The target is an AMP-activated protein kinase glycogen-binding domain-containing protein from Chloroflexota, possibly just one domain of it.

Target sequence: MISGTITESDETDEDWKSQTYVVEVREGFQYFFDLTALDGDVVGVWSPDLGDYIIEVSPSVTTRSVPYVFSEGGKQELFIQSPAPHVPSPFTFKIWSPR

Starting nanobody binder, numbered sequentially along the chain: QVQLVETGGGLVQAGGSLRLSCVASGGTSSIYSIGWFRQAPGKERDFVAGIIFRLDFTYYQDSVKGRFTISRDNAKNTVYLQMNSLKPEDTAVYYCKARLLSTGSSGDSGKVWGRGTLVTVSS

Backbone model:
């Protein structure tokens, strides 16, 4: 489990802030992504593997768990992001496999 | 390719209202969010308001909360900024920006800016 806070010093562009995490994954394995926005902000985990957010939370749904299978194994970059006006945006984040 | 065009700028007296439009064309299904920004002469470009389409979520800079409203008309591929209770401090060139989803290649999301529309609020 990773706990973190997206801050003003994190950078993506003028209205979005981002932190980068690297995880080691196995191709074809089903993982679960657990994400919670501790202050009820919008937080999402973007993946280059998908070209989209694997998981997002918002004030209406502040905690989620979703399954995901990576198309390639090895090191994967994940970008945890939030809209800039809502920083600091504290979150908890976990990737796990039921094995 | 996604293109954005802003309209609706003009001259208005303090206390008045204007509605800006951001009309999107080309590949619009890839748009994740639209944001409004403004740049006053000699100032850096500042965020004003944004809308995330998939979450149906709007967010605002504190200085405009309660006065400005961002909304969307999906049928017209248009995002609006309704600006009420305008102040001289709101004078700026207003830009819309789209944040795009990738179409299946690895990489970061793209972004597209409009060309801007001038809003002048006189006292």
């Amino acid at each position: 489990m990773i706990s973190g806070t997206i801050t003003e010093s994190d950078e993506t562009d003028e209205d979005w802030k981002s932190q980068t995490y690297v995880v080691e994954v196995r191709e074809g394995f089903q993982y679960f992504f657990d994400l919670t926005a501790l202050d009820g902000d919008v937080v999402g985990v973007w993946s280059p593997d998908l070209g989209d957010y694997i998981i997002e939370v918002s004030p209406s749904v502040t905690t989620r768990s979703v399954p995901y299978v990576f198309s390639e194994g090895g090191k994967q970059e994940l970008f945890i992001q939030s809209p800039a006006p809502h920083v600091p945006s504290p979150f908890t984040f976990k990737i796990w496999s039921p094995r | 390719q996604v293109q954005l065009v802003e309209t609706g700028g003009g001259l208005v007296q303090a206390g008045g209202s204007l509605r800006l439009s951001c009309v999107a064309s080309g590949g619009t299904s890839s748009i994740y969010s639209i944001g409004w920004f403004r740049q006053a002469p000699g100032k850096e470009r500042d965020f004003v308001a944004g809308i995330i389409f998939r979450l149906d979520f709007t967010y605002y800079q504190d200085s405009v909360k309660g006065r400005f409203t961002i909304s969307r008309d999906n049928a017209k591929n248009t995002v609006y900024l309704q600006m009420n209770s305008l102040k001289p401090e709101d004078t700026a060139v207003y830009y819309c920006k789209a944040r795009l989803l990738s179409t299946g290649s690895s990489g970061d999301s793209g972004k597209v800016w409009g060309r801007g529309t001038l809003v002048t609020v006189s006292s």

Every structure and effect on binding here comes from computational prediction, not measurement.

Would dropping I52->Q + S106->P from the panel mean missing a better binder? Binder I52 rests against target W16 and V42, while S106 grazes target P48.

No, predicted binding declines, so the starting design remains the running best. Q52 keeps W16 but trades V42 for a hydrogen bond to target E56, and P106 meets target E11, S18 and F79. Burying a polar group or stiffening the loop may outweigh these new contacts.

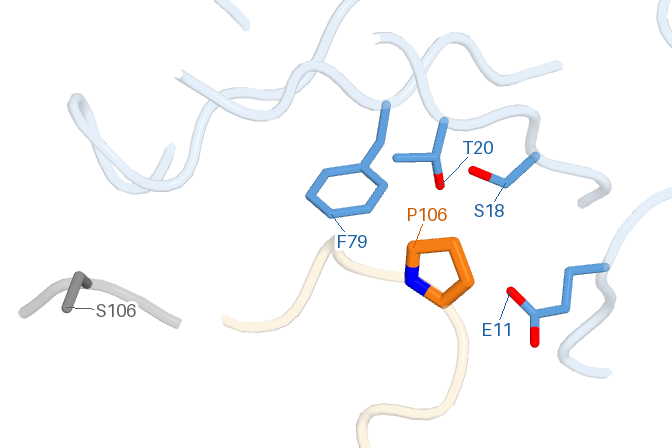
S106->P near target E11, S18 and F79, with the old binder laid onto the new pose (old side chain gray, new orange, target blue). The close-ups each come from a single predicted structure, whose polar contacts are dashed; only those that persist from model to model count as bonds in the text.

Does L101->E + S109->D make the association less stable? In the binder's CDR3 loop, L101 lies against target D52, while S109 has no steady partner.

Yes, the modelled association weakens. E101 only skims target W46 and G51, and D109 remains unengaged. Added negative charge probably suits this acidic surface poorly.

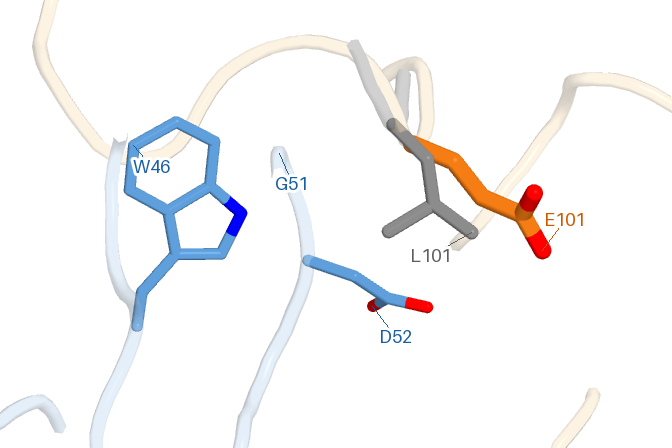
L101->E beside target W46, G51 and D52.

Is I52->F + L55->P + S105->D + D108->E expected to keep, gain or lose binding? In CDR2, binder I52 contacts target W16 and V42, and L55 target V42 and E56. Binder S105 and D108 brush target P48 and W46, respectively.

It is expected to lose a great deal, and the binder cannot be placed reliably. Proline might distort CDR2 or phenylalanine crowd it, but no single change can be blamed.

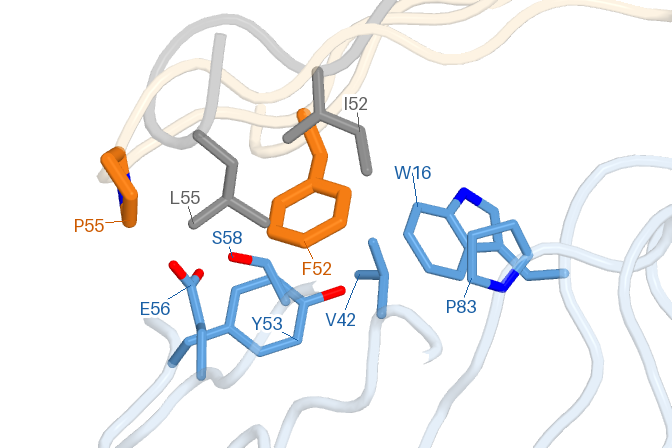
I52->F + L55->P near target W16, V42 and E56.

Does S102->T + G107->R bind better or worse than the running best? Binder S102 lightly touches target W46 and G51, and G107 is just within reach of target W46 and P48.

Better, by prediction, and both changes carry forward. R107 forms a salt bridge with target E77 and leans on target F79. Binder T102 makes a backbone-to-backbone hydrogen bond with target G51, and S106 gains a backbone hydrogen bond to target W46. Arginine offers both charge and a long packing surface, while branched threonine may steady the loop.

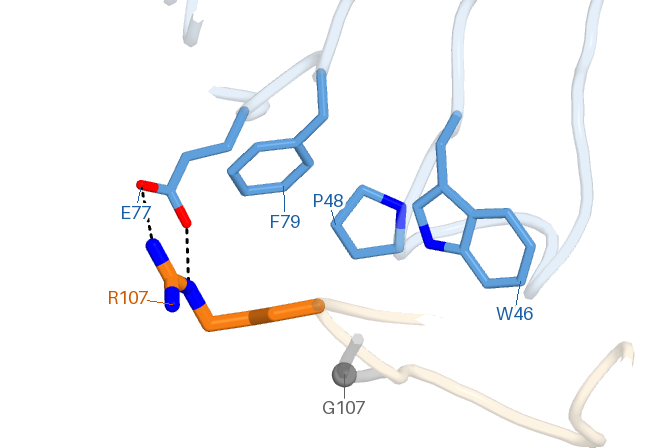
G107->R among target W46, P48, E77 and F79.

Would I overlook a better binder by skipping L55->R + R107->E? Binder L55 sits against target V42 and E56, and R107 engages target E77 and F79.

No, predicted binding falls sharply, with no dependable model of the complex. Glutamate would plausibly repel E77, and arginine may be a poor neighbor for nonpolar V42.

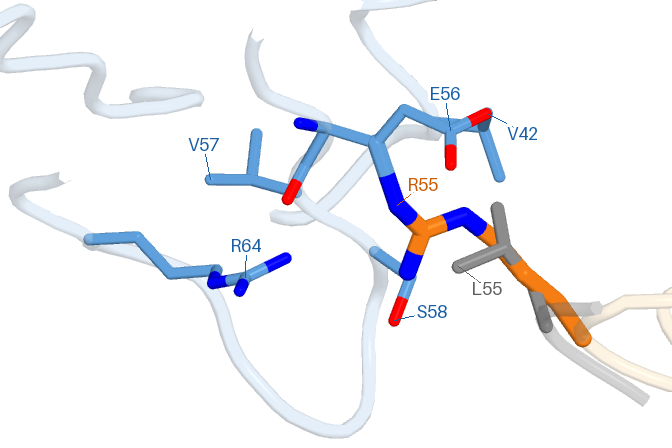
L55->R near target V42, E56, S58 and R64.

Is the complex less stable with Y32->L + S33->R? In CDR1, binder Y32 contacts target W16 and Y53 and hydrogen-bonds to target E56, while S33 only grazes W16.

No, it is predicted to be more stable, and this becomes the running best. L32 settles against target W46, while R33 lies on W16 and hydrogen-bonds to Y53. Binder Y59 gains packing against target D15 and W16, although binder K97 loses its salt bridge to target D13. The pair may fit the target's aromatic patch better, with added positive charge suiting the acidic surroundings.

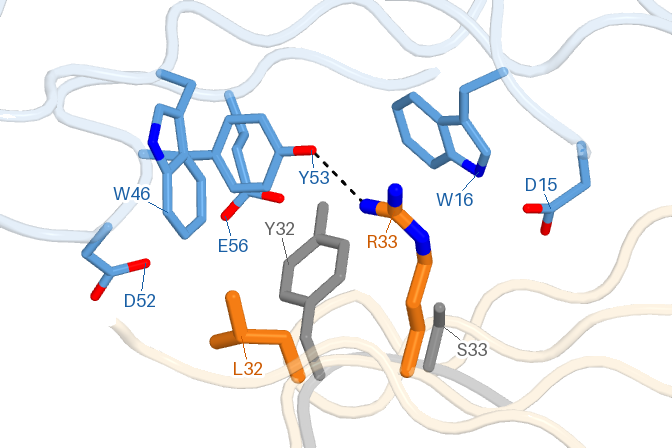
Y32->L + S33->R with target W16, W46, Y53 and E56.

Should I expect L55->M + S109->P to keep, gain or lose binding? Binder L55 now touches target V42 and S58, and S109 has no lasting contact.

Expect it to keep about the same binding, so neither change is adopted. M55 holds both contacts and adds target E56, while P109 stays free and a few contacts elsewhere slip. Flexible, nonpolar methionine seems a reasonable substitute for leucine.

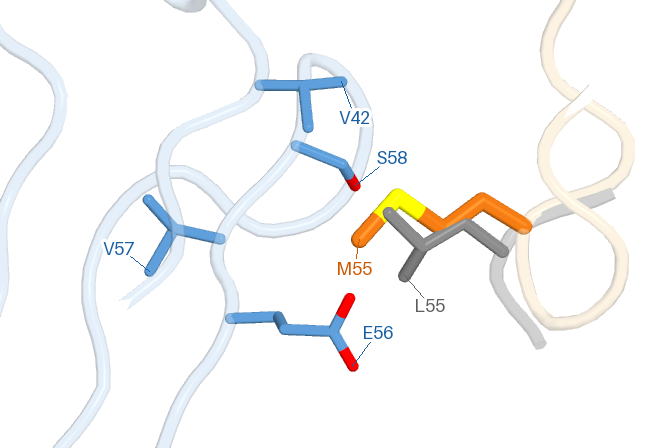
L55->M beside target V42, E56 and S58.

Does Y59->E + R107->Q leave binding better or worse? Binder Y59 hydrogen-bonds to target D15 and W16 and nestles against target P83, P85 and H86. Binder R107 rests on target F79.

Far worse, in the prediction, and no trustworthy arrangement emerges. Glutamate removes a well-connected ring and puts negative charge near D15, while glutamine removes a positive charge. Either could contribute.

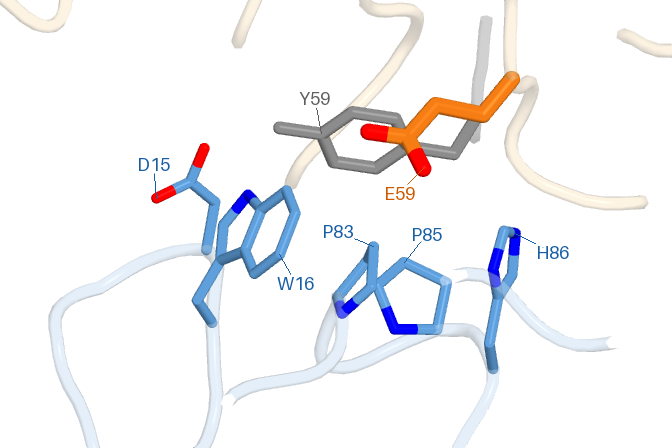
Y59->E among target D15, W16, P83, P85 and H86.

If I drop R99->N + L101->P + S105->N + D108->G, do I miss a better binder? Binder R99 pairs with target D13 and touches target W46, and L101 contacts target D52. Binder S105 and D108 have no steady partners.

Yes, predicted binding improves, and all four changes carry forward. The new residues touch the target lightly at most, but binder S106 regains its backbone hydrogen bond to W46, and binder S109 now packs there too. Direct contacts hardly explain the gain; rigid proline and flexible glycine may help CDR3 adopt a better-fitting shape.

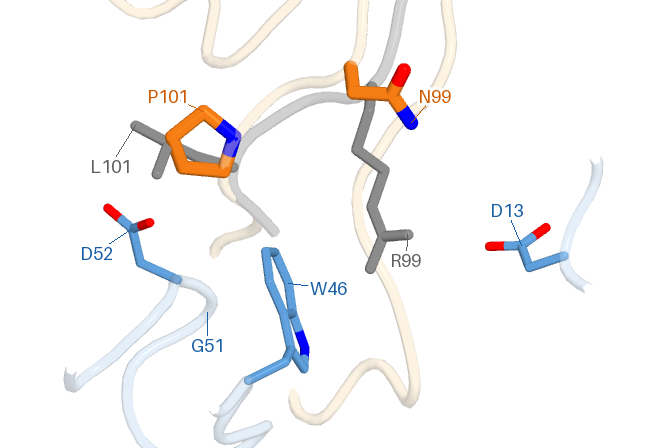
R99->N + L101->P near target D13, W46, G51 and D52.

Does R33->Y + R54->G destabilize the association? Binder R33 engages target W16 and Y53, and R54 forms salt bridges with target D52 and E56.

Yes, computed stability drops steeply, and the binder's position becomes uncertain. Losing both arginines probably removes much of the attraction to this acidic patch, though their roles cannot be separated.

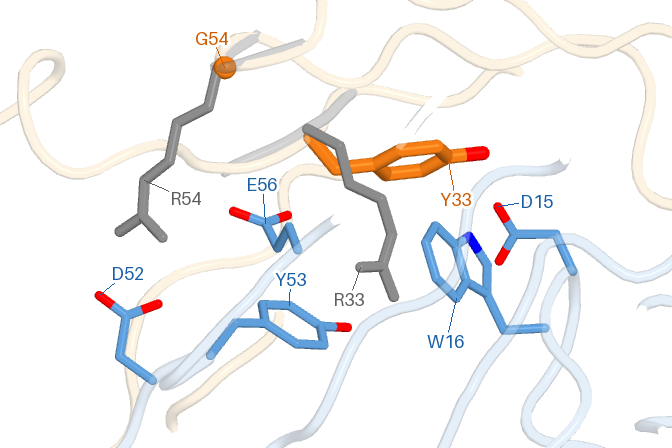
R33->Y + R54->G laid onto the earlier design's pose, with target W16, D52, Y53 and E56.

What is the outlook for binding with L55->F + P101->D + R107->K + G108->V? Binder L55 contacts target V42, E56 and S58, and R107 holds target E77 and F79. Binder P101 and G108 skim target W46, with P101 also near target G51 and D52.

A large loss is predicted. F55 retains only E56, D101 sits close to the like-charged D52, and K107 and V108 find no steady partner. Repulsion and lost anchoring are plausible causes; here lysine keeps arginine's charge without reproducing its contacts.

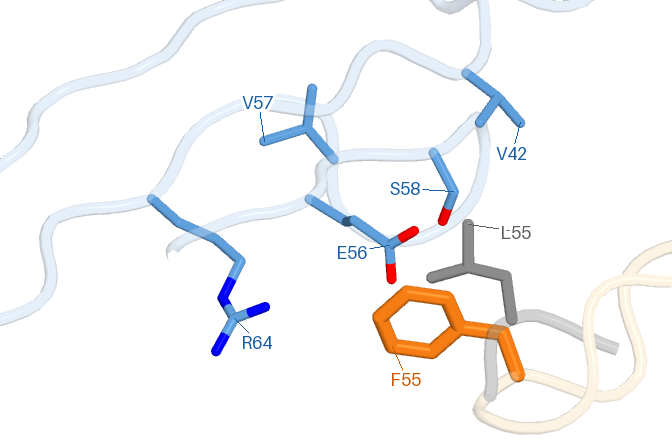
L55->F near target V42, E56 and S58.

Is R33->M + Y59->S + N105->L + G108->I better or worse than the running best? Binder R33 contacts target W16 and Y53, and Y59 spans target D15, W16, P83, P85 and H86. Binder N105 brushes target P48 and D49, and G108 target W46.

Predicted binding is much worse, with no reliable placement. Serine is probably too small to replace tyrosine, and methionine lacks arginine's charge and hydrogen-bond donors. The CDR3 changes may also matter.

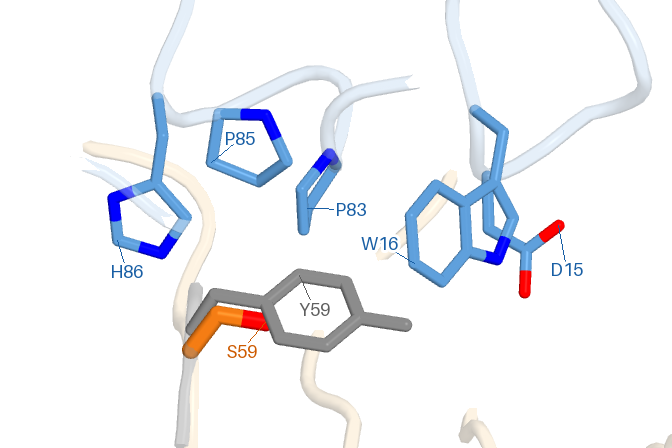
Y59->S with target D15, W16, P83, P85 and H86.

Would leaving out T102->S + G104->P + N105->S + R107->G cost me a better binder? Binder T102 bonds to the backbone of target G51, G104 and N105 graze target P48, and R107 engages target E77 and F79.

No, modelled binding declines. S102 preserves the backbone bond, but the other new residues make no steady contact, and binder S106 loses its bond to target W46. The missing arginine is a likely contributor.

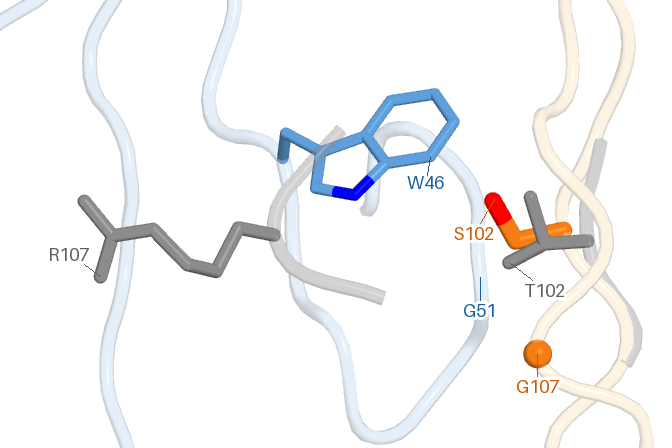
T102->S + R107->G near target W46 and G51, with the old binder laid onto the new pose.

Does L55->I + K97->A loosen the complex? Binder L55 touches target V42, E56 and S58, while K97 forms salt bridges with target E14 and D15.

Yes, it is predicted to be far less stable. I55 keeps only V42, and A97 has no partner. Binder R33 picks up salt bridges to target D13 and D15, apparently too little to offset the lost lysine and reduced packing.

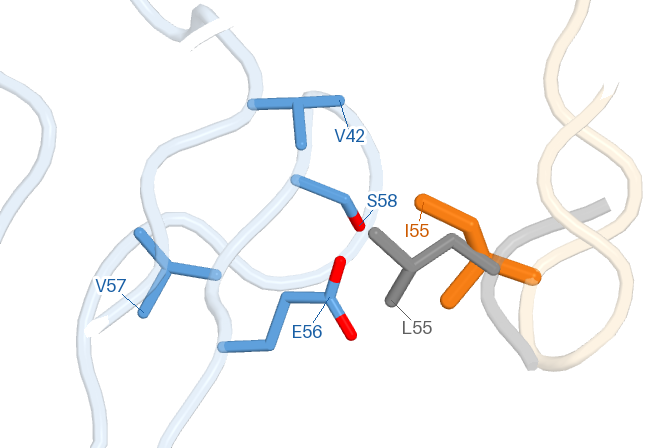
L55->I beside target V42, E56 and S58.

Is P101->L + R107->G likely to keep, gain or lose binding? Binder P101 skims target W46, G51 and D52, and R107 pairs with target E77 while lying on target F79.

It is expected to lose binding. L101 packs against D52, but G107 makes only glancing contacts, and binder S106 loses its bond to W46. Both changes restore starting residues, probably sacrificing a useful salt bridge and perhaps the loop's shape.

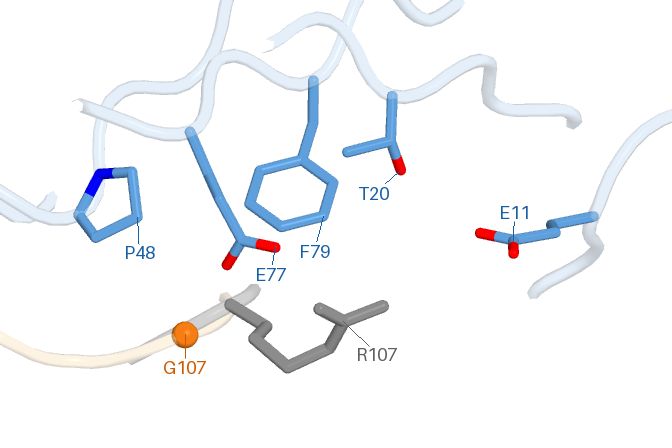
R107->G near target P48, E77 and F79.

How does Y59->R + K111->R compare with the running best? Binder Y59 links target D15 and W16 with target P83, P85 and H86, and K111 pairs with target D13 and E14.

Its computed binding is worse. R111 keeps both salt bridges, while R59 pairs with D15, touches P83 and hydrogen-bonds to the backbone of target A84. Its lost contacts with W16, P85 and H86 suggest that a complementary charge cannot replace the ring's broad packing.

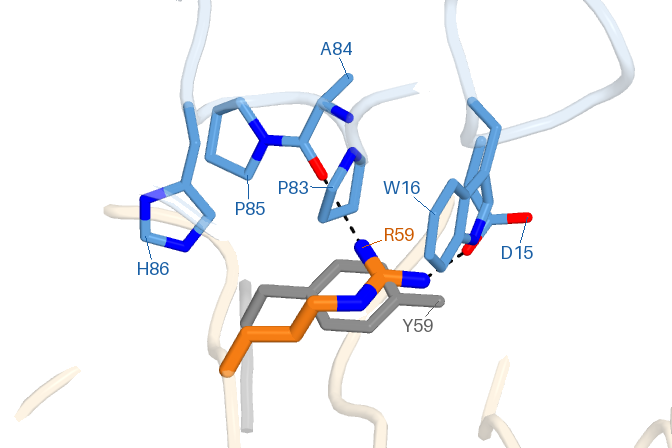
Y59->R among target D15, W16, P83, A84, P85 and H86.

Would I miss a better binder by setting aside I52->A + G108->S? Binder I52 rests on target W16 and V42, and G108 grazes target W46.

No, predicted binding is about equal, and the running best stands. A52 loses both contacts, S108 brushes target D13 and W46, and binder N105 gains packing on target P48. Isoleucine's contacts may be dispensable, unless the serine compensates.

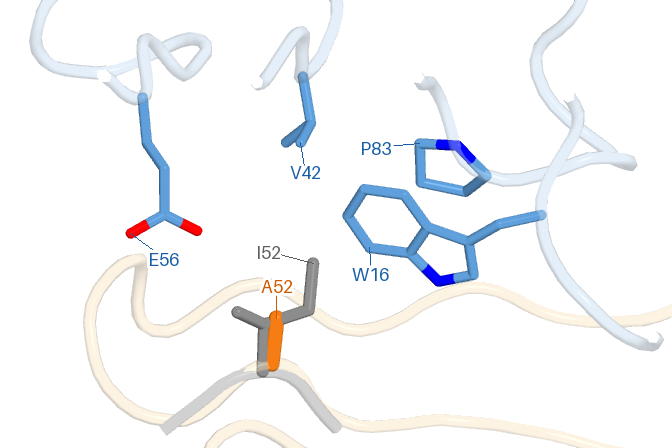
I52->A near target W16, V42, E56 and P83.

Does I52->Y + S106->R make the association less stable? Binder I52 contacts target W16 and V42, and S106 has a backbone hydrogen bond to target W46.

Yes, modelled stability declines. Y52 touches target W16, Y53 and E56 and hydrogen-bonds to E56, while R106 loses the backbone bond and only skims target W46 and P48. Crowding in CDR2 or a disturbed CDR3 could be responsible.

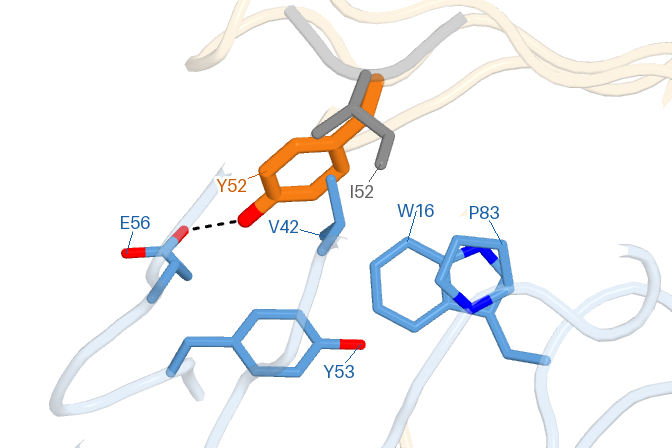
I52->Y with target W16, V42, Y53 and E56.

Which design comes out best overall? It carries Y32->L + S33->R + R99->N + L101->P + S102->T + S105->N + G107->R + D108->G. It is predicted to bind far better than the start, with a confidently modelled interface.

Final sequence: QVQLVETGGGLVQAGGSLRLSCVASGGTSSILRIGWFRQAPGKERDFVAGIIFRLDFTYYQDSVKGRFTISRDNAKNTVYLQMNSLKPEDTAVYYCKANLPTTGNSRGSGKVWGRGTLVTVSS

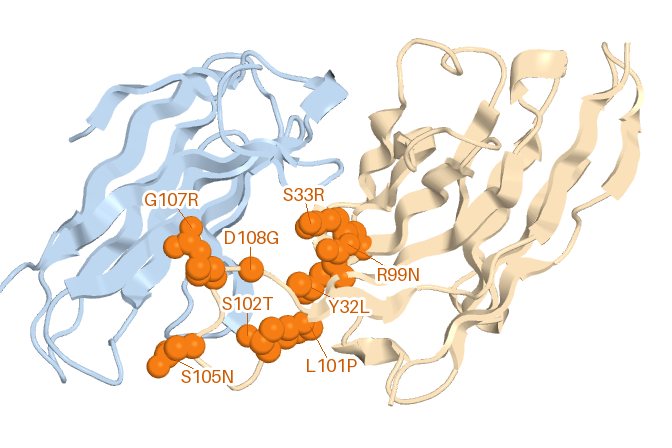
The whole final complex, target pale blue and binder pale orange, with side chains that differ from the start as orange spheres.

So what does this target want from a binder? The predictions favor positive side chains facing its acids: binder R54 at target D52 and E56, K97 and K111 along target D13 to D15, and R107 at target E77 and F79. Every variant replacing R107 or Y59 fares worse, though always alongside other changes.

They also favor aromatic and nonpolar packing: binder Y59 across target W16, P83, P85 and H86, L32 and R33 against target W16, W46 and Y53, and leucine or methionine at binder position 55 beside target V42. Binder F37, F47, F57 and W113 add packing but are never varied. In CDR3, the favored loop makes backbone hydrogen bonds with target G51 and W46 through binder T102 and S106.

The predictions argue against adding acids near the target's own, removing the paired positive charges, or assuming that bulkier residues and extra contacts bring tighter binding.